# Side-chain preferences of a nanobody against a bacterial nucleotidyl transferase domain

A phenylalanine on a helix, flanked by acidic side chains, is the most distinctive residue of the site examined here. It belongs to a bacterial polymerase nucleotidyl transferase domain-containing protein, the target of a 112-residue nanobody. All structures and outcomes below are computed, and none has been measured.

Target sequence: MNGDTKTRAVIKKLVQRLVAGYAPEKIILFGSYAYGRPDADSDIDLLIIKATRERFFDRLDTVRRVTTGTHPHIPFEPIVLTPKEVERRVKAGDQFLSEILQKGEVLYAA

Starting nanobody: EVQLVESGGGLVQAGGSLRLSCVASGITFDPYYMAWYRQPPGNERDWVATIVGKKKKYADSVKGRFTVSRDNAKNTLYLQMNSLEPEDTATYYCWDFRFDIWGQGTLVTVSS

The two are predicted to dock like this:
Amino acid sequence: MNGDTKTRAVIKKLVQRLVAGYAPEKIILFGSYAYGRPDADSDIDLLIIKATRERFFDRLDTVRRVTTGTHPHIPFEPIVLTPKEVERRVKAGDQFLSEILQKGEVLYAA
Amino acid sequence: EVQLVESGGGLVQAGGSLRLSCVASGITFDPYYMAWYRQPPGNERDWVATIVGKKKKYADSVKGRFTVSRDNAKNTLYLQMNSLEPEDTATYYCWDFRFDIWGQGTLVTVSS
Repeated sequence: MNGDTKTRAVIKKLVQRLVAGYAPEKIILFGSYAYGRPDADSDIDLLIIKATRERFFDRLDTVRRVTTGTHPHIPFEPIVLTPKEVERRVKAGDQFLSEILQKGEVLYAA
Repeated sequence: EVQLVESGGGLVQAGGSLRLSCVASGITFDPYYMAWYRQPPGNERDWVATIVGKKKKYADSVKGRFTVSRDNAKNTLYLQMNSLEPEDTATYYCWDFRFDIWGQGTLVTVSS
């Protein structure tokens, strides 16, 4: 079983855990696994869009607790933004987010 | 109180280089999501570059000439600007997502 197949299984499990434990509005895969060429050191990069009043680092702590044990050998790099934060950054011309929204793979949408 | 302070701007001739610094005060150990913007005279603020964790993205107009980097030990974001052109003349701002704050800016003037 090749590494990409195993990584996709991990991604699916991450999504299931996030939907069940955090209830985000949307989860988007970006980076190498979405539109690049992943290698052994590539991160799983997820943009998680969640309406919340949590502070930025509290969101990351919550996501990491909810997804513990799902990715023991693969770096996992979540970004958690609210819908308003995404809108504000896109309007400000942040092409890092615009690229994710345009090219990313939507794994879940509520 | 968290503040961002940009420095390193100045007058430079076309083809030259400058390195801008953005120092965060108020004790943060991981300025995870930061960006550089610039405002040319009489124009709106334009996005220049973003760094999120280890990921970096650049505006097409600066790609290959500018490099964003971060020194977490010094709580500092850098913008290395090479092969400067008169069109790069602007006040440069850093931005921190965590606090949604801007610095006061540092003026870069590129003469032909």

Numbering is sequential along each chain and follows no antibody scheme. The phenylalanine, target Phe96, meets the binder's CDR2, with target Asp45, Asp94 and Glu99 nearby. CDR1 and CDR3 cover a second aromatic patch, target Phe56 and Phe57, while the framework rests against target Arg89 and Ala92 to Gln95. Each variant carries replacements in the best binder so far, called the parent sequence.

## CDR2 and its acidic surroundings

The first variant is Asp30→Pro + Lys57→Phe. Binder Asp30 only grazes target Phe57, whereas binder Lys57 lies against target Phe96 and forms a salt bridge with target Glu99. The pair is of interest because it impairs predicted binding. The new ring meets target Phe30 and Phe96, and the proline remains peripheral. Added aromatic contact probably fails to repay the lost salt bridge.

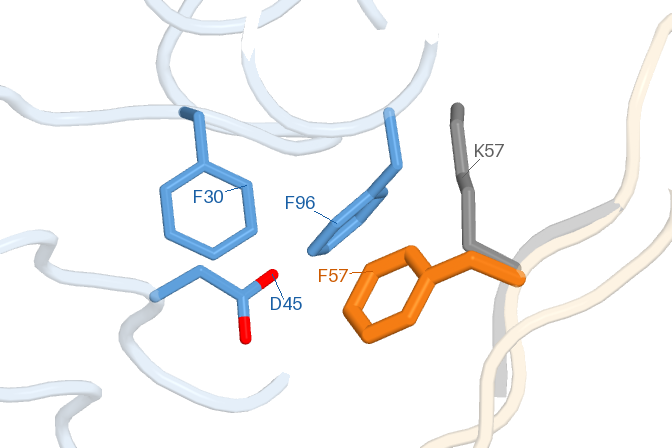
Lys57→Phe, with the old side chain in gray, the new one in orange, and target Phe30, Asp45 and Phe96 in blue. Here and below, any dashes link polar atoms that lie close in one sampled model; the text goes by what most predictions agree on, which may be fewer bonds.

Pro31→Leu + Lys54→Arg alters two residues with no lasting hold on the target. The computed verdict is a gain, and this variant becomes the parent sequence. Binder Leu31 stays out of contact, but Arg54 forms a salt bridge with target Asp43. Arginine's longer reach and broad charged group are the likely cause, although neither replacement is tested alone.

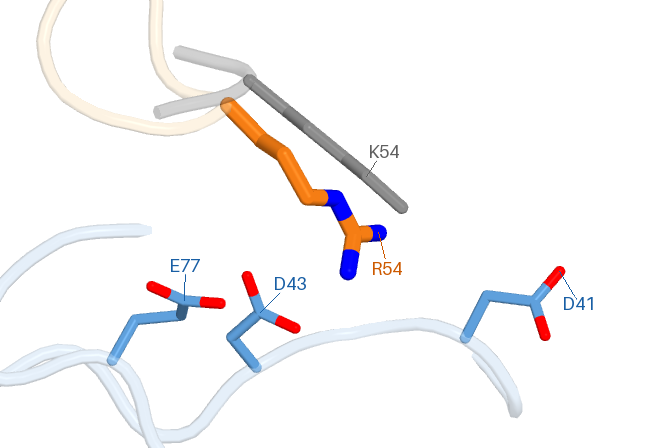
Lys54→Arg with target Asp41, Asp43 and Glu77.

Thr50→Lys + Lys55→Arg + Lys57→Thr + Arg98→Phe spans both aromatic patches. Binder Thr50, Lys55 and Lys57 all touch target Phe96 while bonding, respectively, to target Asp94, to Asp43 and Asp45, and to Glu99. Binder Arg98 leans on target Phe57. This variant loses much of its predicted affinity and cannot be placed reliably on the target. Disruption of the polar network around target Phe96 is plausible, but no single replacement can be blamed.

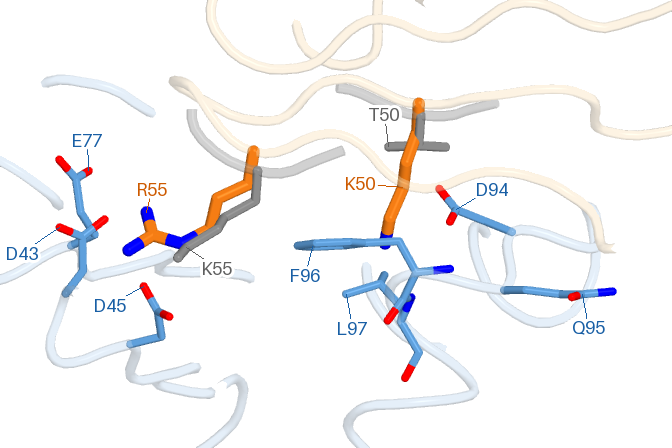
Lys55→Arg and Thr50→Lys with target Asp43, Asp45, Asp94 and Phe96.

Thr50→Tyr changes only the small residue that hydrogen-bonds to target Asp94 beside Phe96. Our model suggests that it greatly hinders recognition, leaving no trustworthy bound arrangement. Tyrosine retains a hydroxyl but carries it much farther from the backbone, on a ring for which there is probably no room.

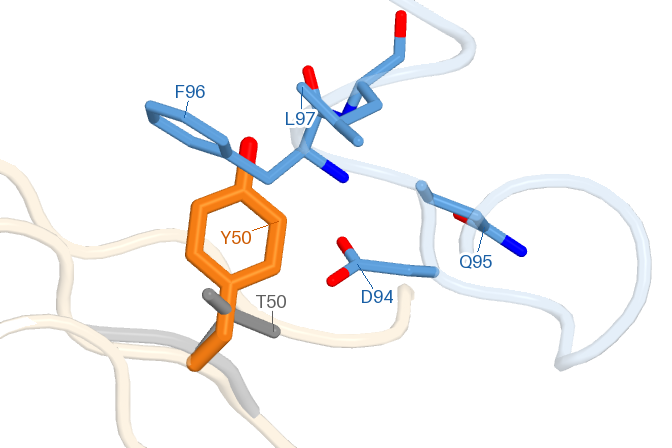
Thr50→Tyr with target Asp94, Gln95, Phe96 and Leu97.

## CDR1, CDR3 and the rim of the site

In Tyr33→Arg + Phe97→Tyr + Arg98→His + Asp100→Glu, both outgoing aromatic residues touch target Leu81, and binder Phe97 also meets target Phe56 and Glu85. Binder Arg98 contacts target Phe57, and Asp100 brushes target Arg89. The combination is notable for severely impairing predicted binding. No dependable complex emerges, perhaps because charged and polar groups now face a largely hydrophobic surface.

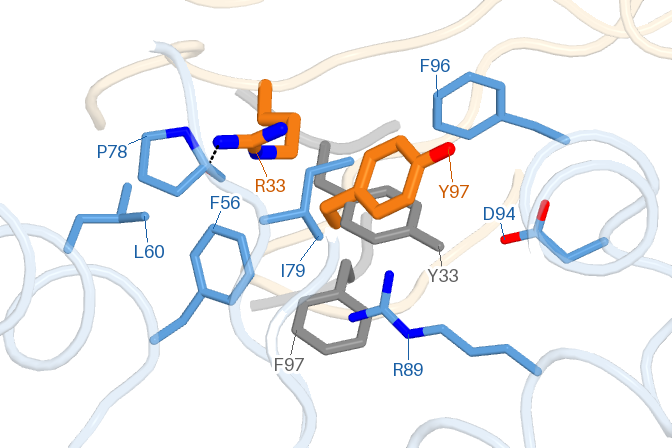
Phe97→Tyr and Tyr33→Arg with target Phe56, Ile79, Arg89 and Asp94.

Asp30→Asn + Tyr32→Ser + Tyr33→Ala + Lys57→Ala changes the CDR1 residues covering target Phe56, Phe57 and Leu81, along with the lysine paired with target Glu99. The computed verdict is a heavy loss, and the binder's position becomes uncertain. Shortening three large side chains at once presumably leaves too little surface to hold the target.

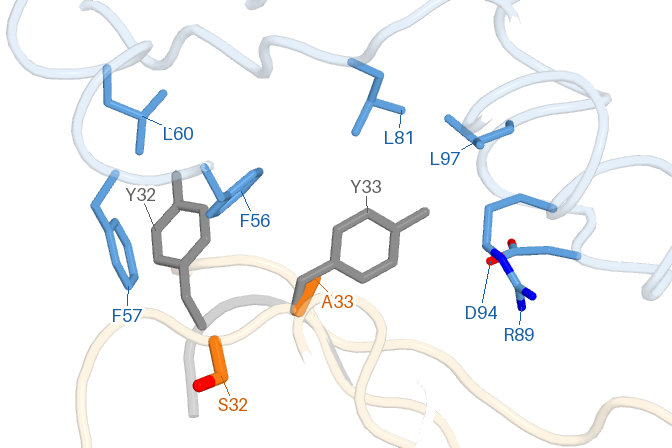
Tyr32→Ser and Tyr33→Ala with target Phe56, Phe57, Leu81 and Asp94.

Asp30→Thr + Asp100→Glu exchanges one aspartate lying against target Phe57 and another just reaching target Arg89. This variant roughly keeps its predicted affinity and is not carried forward. Binder Glu100 forms a salt bridge with target Arg88, while Thr30 only skims target Phe57. An ion pair at the rim may be worth little in competition with water, or the two changes may cancel.

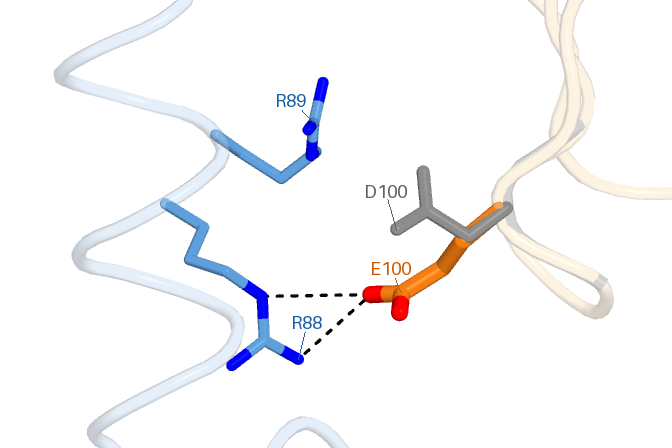
Asp100→Glu with target Arg88 and Arg89.

## The binder lysines beside target Phe96

Lys55→Gly + Lys57→Leu replaces both lysines that flank target Phe96 and pair with target Asp43, Asp45 and Glu99. Our model suggests that recognition suffers greatly. The glycine makes no persistent contact, and the leucine touches target Phe96 and Glu99 without offering a charge. Binder Thr50 also loses its hydrogen bond to target Asp94. Lysine probably suits this region because its hydrocarbon stem can cover the ring while its tip reaches an acid.

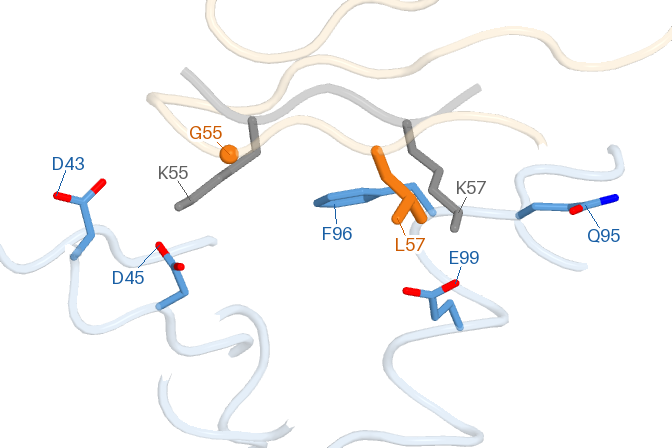
Lys55→Gly and Lys57→Leu with target Asp43, Asp45, Phe96 and Glu99.

Asp30→Tyr + Lys57→Asn again alters the aspartate beside target Phe57 and the lysine spanning target Phe96 and Glu99. It merits attention because predicted binding falls sharply. Each new residue keeps its aromatic partner, but the salt bridge disappears and binder Trp47 withdraws from target Gly93 and Asp94. The missing charge fits every result at binder position 57, though that position is never changed alone.

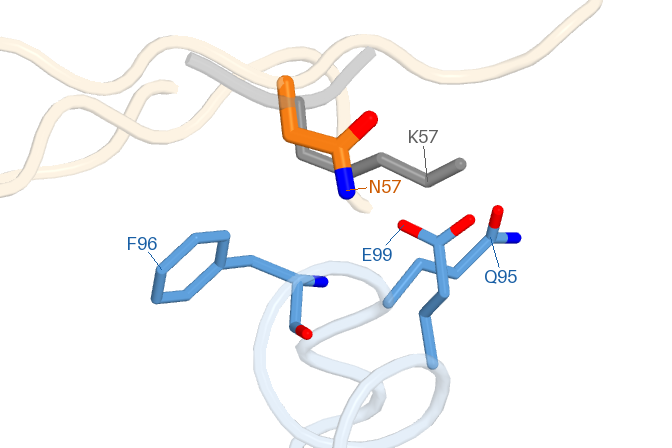
Lys57→Asn with target Gln95, Phe96 and Glu99.

## The loops around target Phe56 and Phe57

Tyr32→Gln replaces a ring resting on target Phe56 and Phe57. The variant loses a great deal of predicted affinity. Glutamine still touches both, and binder Tyr33 gains contact with target Phe56, so the contacts alone do not explain the loss. A broad, rigid ring may fit this patch better than a flexible amide.

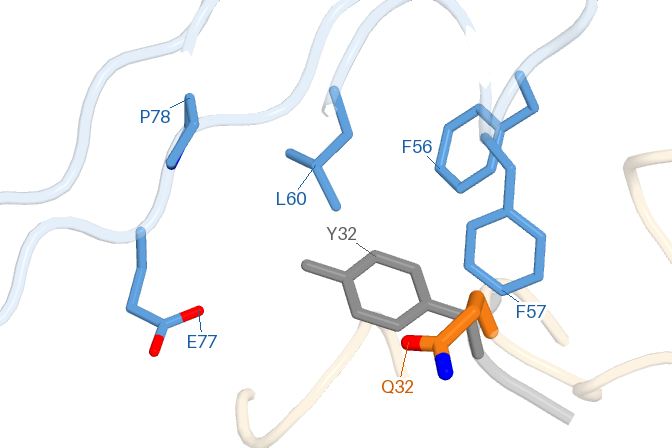
Tyr32→Gln with target Phe56, Phe57, Leu60 and Glu77.

Asp30→Pro + Met34→Ser + Arg98→Gly + Phe99→Tyr changes two binder residues that contact target Phe57, Asp30 and Arg98, and two with no stable partner. Our model suggests that the set enhances recognition, and all four replacements enter the parent sequence. Binder Pro30 and Gly98 touch the target only lightly, and Ser34 has no steady contact. Binder Tyr99 and Phe29 now settle against target Phe57, while binder Tyr32 leaves that ring and hydrogen-bonds to target Glu77 and the backbone of target Pro78. Removing the long arginine may let the aromatic residues regroup, although credit belongs to the whole set.

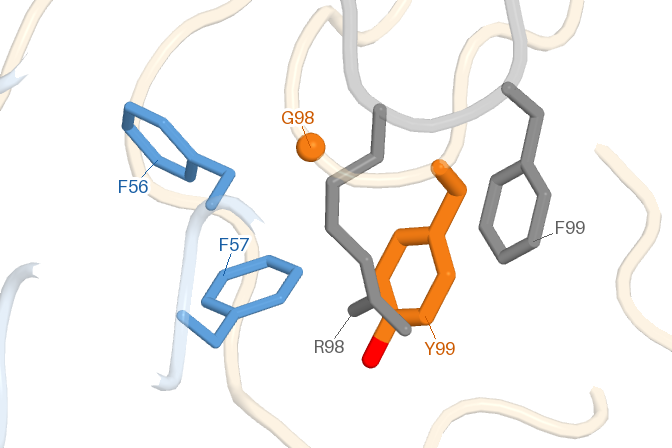
Arg98→Gly and Phe99→Tyr with target Phe56 and Phe57.

Phe97→Leu alters a residue lodged among target Phe56, Leu81, Glu85 and Arg89. It is instructive because it improves predicted binding, and it joins the parent sequence. Leucine keeps all these partners except Glu85. Elsewhere, binder Tyr37 reaches target Ala92 and binder Lys55 reaches target Phe30, while CDR1 gives up some contacts, including the bond to target Pro78. A smaller hydrophobic side chain may let the whole binder seat more comfortably.

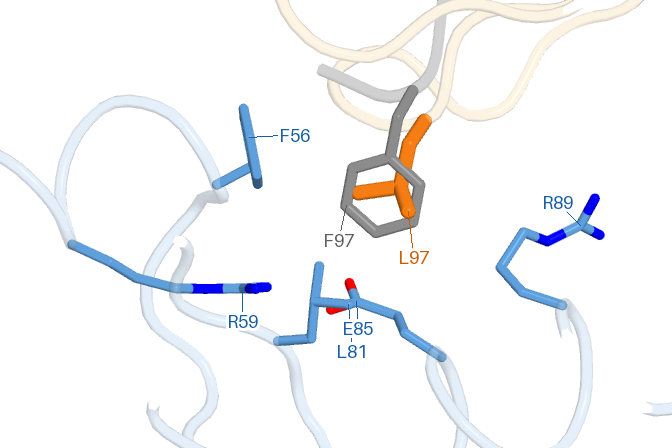
Phe97→Leu with target Phe56, Leu81, Glu85 and Arg89.

## The centre of the interface and the CDR3 turn

Tyr32→Arg + Thr50→Lys + Val52→Ile + Trp95→Asp involves all three loops. In order, the outgoing residues engage target Phe56 and Glu77, Asp94 and Phe96, Ile79 and Phe96, and Arg89. The computed verdict is a large loss, and the binder shifts on the target. Binder Asp95 gains a salt bridge with target Arg89 but sits near target Asp94, while binder Arg32 approaches target Arg64. These like-charge encounters, the lost hydrogen bonds and the looser contact of binder Ile52 probably outweigh the new ion pair.

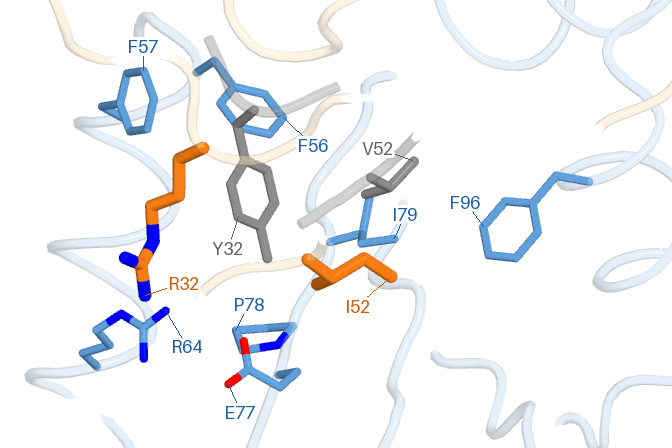
Tyr32→Arg and Val52→Ile with target Phe57, Arg64, Ile79 and Phe96.

Gly98→Lys adds a side chain where glycine lightly touches target Phe56 and Phe57. This variant has far lower predicted affinity. The lysine lies against target Phe56, but binder Tyr99 loses target Phe57. Although earlier parent sequences accommodate arginine here, a long side chain seems incompatible with the tyrosine's present placement.

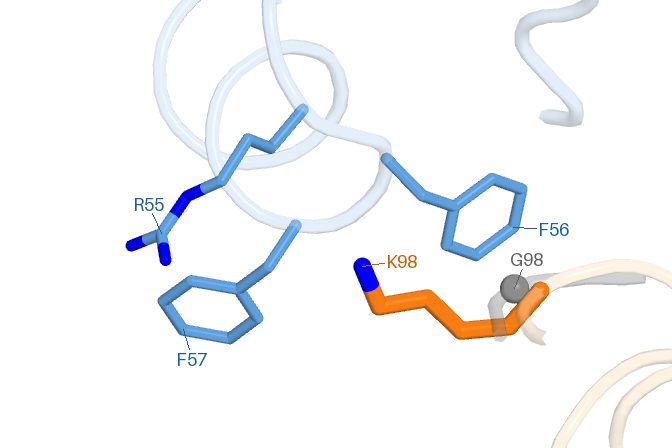
Gly98→Lys with target Arg55, Phe56 and Phe57.

Tyr33→Val + Gly98→Val changes the same glycine and a tyrosine that now touches target Ile79 and hydrogen-bonds to target Asp94. Our model suggests much poorer recognition. Both valines meet target Phe56, and Val98 also meets target Phe57, from which binder Tyr99 again departs. That displacement and the missing hydrogen bond may both contribute.

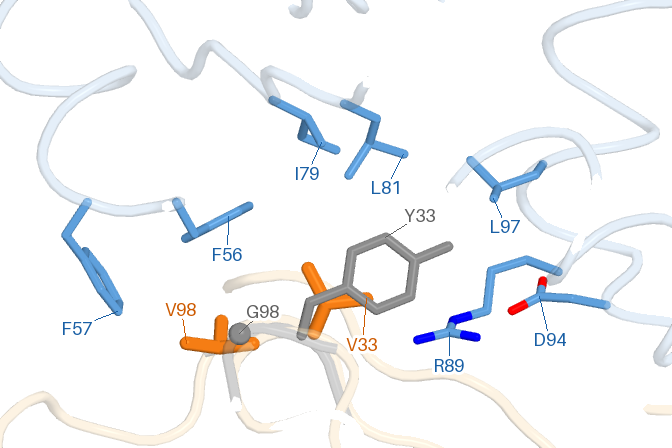
Tyr33→Val and Gly98→Val with target Phe56, Phe57, Ile79 and Asp94.

Val52→Ile + Tyr99→Arg replaces the valine between target Ile79 and Phe96 and the tyrosine on target Phe57. The pair is informative in that it weakens predicted binding. Isoleucine preserves the valine's partners, whereas arginine finds no lasting contact. The lost aromatic pairing is the likelier cause, though a cost from isoleucine cannot be excluded.

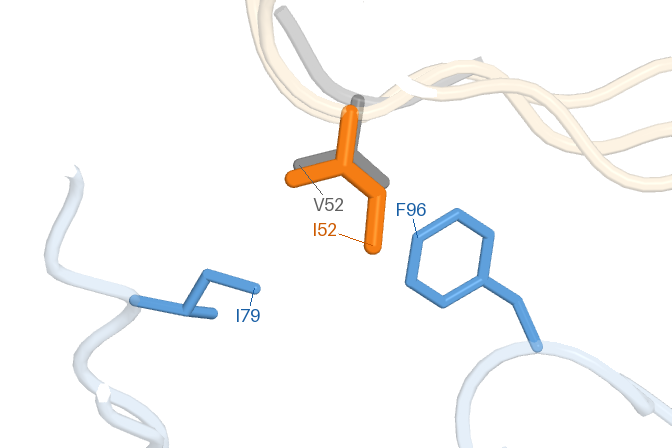
Val52→Ile with target Ile79 and Phe96.

Tyr33→Arg + Gly98→Phe again exchanges the tyrosine that meets target Ile79 and Asp94 and the glycine beside target Phe56 and Phe57. The computed verdict is a steep loss. With no reliable complex, contacts offer no explanation, but the result agrees with the other losses of binder Tyr33 and with crowding at position 98.

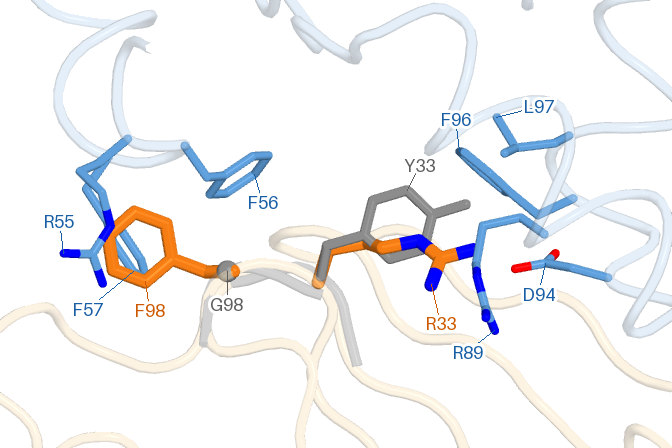
Tyr33→Arg and Gly98→Phe with target Phe56, Phe57, Arg89 and Asp94.

## The interface as a whole

The best design overall carries Asp30→Pro + Pro31→Leu + Met34→Ser + Lys54→Arg + Phe97→Leu + Arg98→Gly + Phe99→Tyr. It is predicted to bind far better than the starting nanobody, and its interface is modelled with confidence.

Final nanobody: EVQLVESGGGLVQAGGSLRLSCVASGITFPLYYSAWYRQPPGNERDWVATIVGRKKKYADSVKGRFTVSRDNAKNTLYLQMNSLEPEDTATYYCWDLGYDIWGQGTLVTVSS

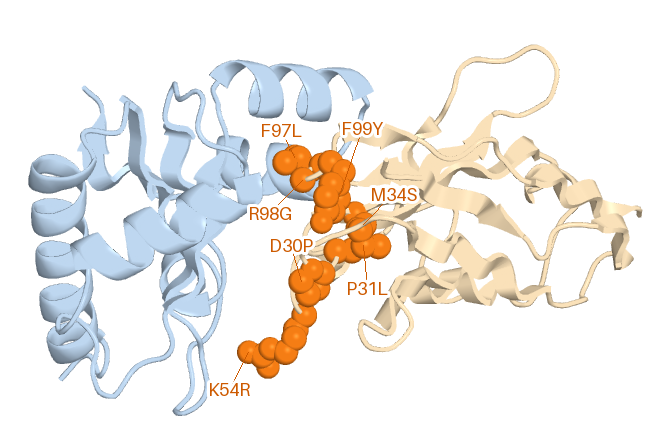
The whole final complex, with the target in pale blue, the binder in pale orange and side chains that differ from the start as orange spheres.

Around target Phe96, the predictions favor compact binder residues, Thr50 and Val52, with Lys55 and Lys57 covering the ring and pairing with the neighboring acids. Binder Arg54 may help, although its salt bridge is not among the final design's main contacts. Binder Tyr33 supplies a ring for target Ile79 and a hydroxyl for target Asp94. Binder Tyr37, Trp47 and Trp95 hold the target stretch from Arg89 to Gln95, but their individual importance is untested.

Around target Phe56 and Phe57, the predictions favor aromatic residues at binder positions 32 and 99, supported by binder Phe29, with leucine rather than phenylalanine at 97 and glycine at 98. They disfavor bulk at binder position 50, uncharged replacements for Lys55 and Lys57, loss of the CDR1 tyrosines, side chains at 98 that displace Tyr99, and new charges placed beside like charges on the target.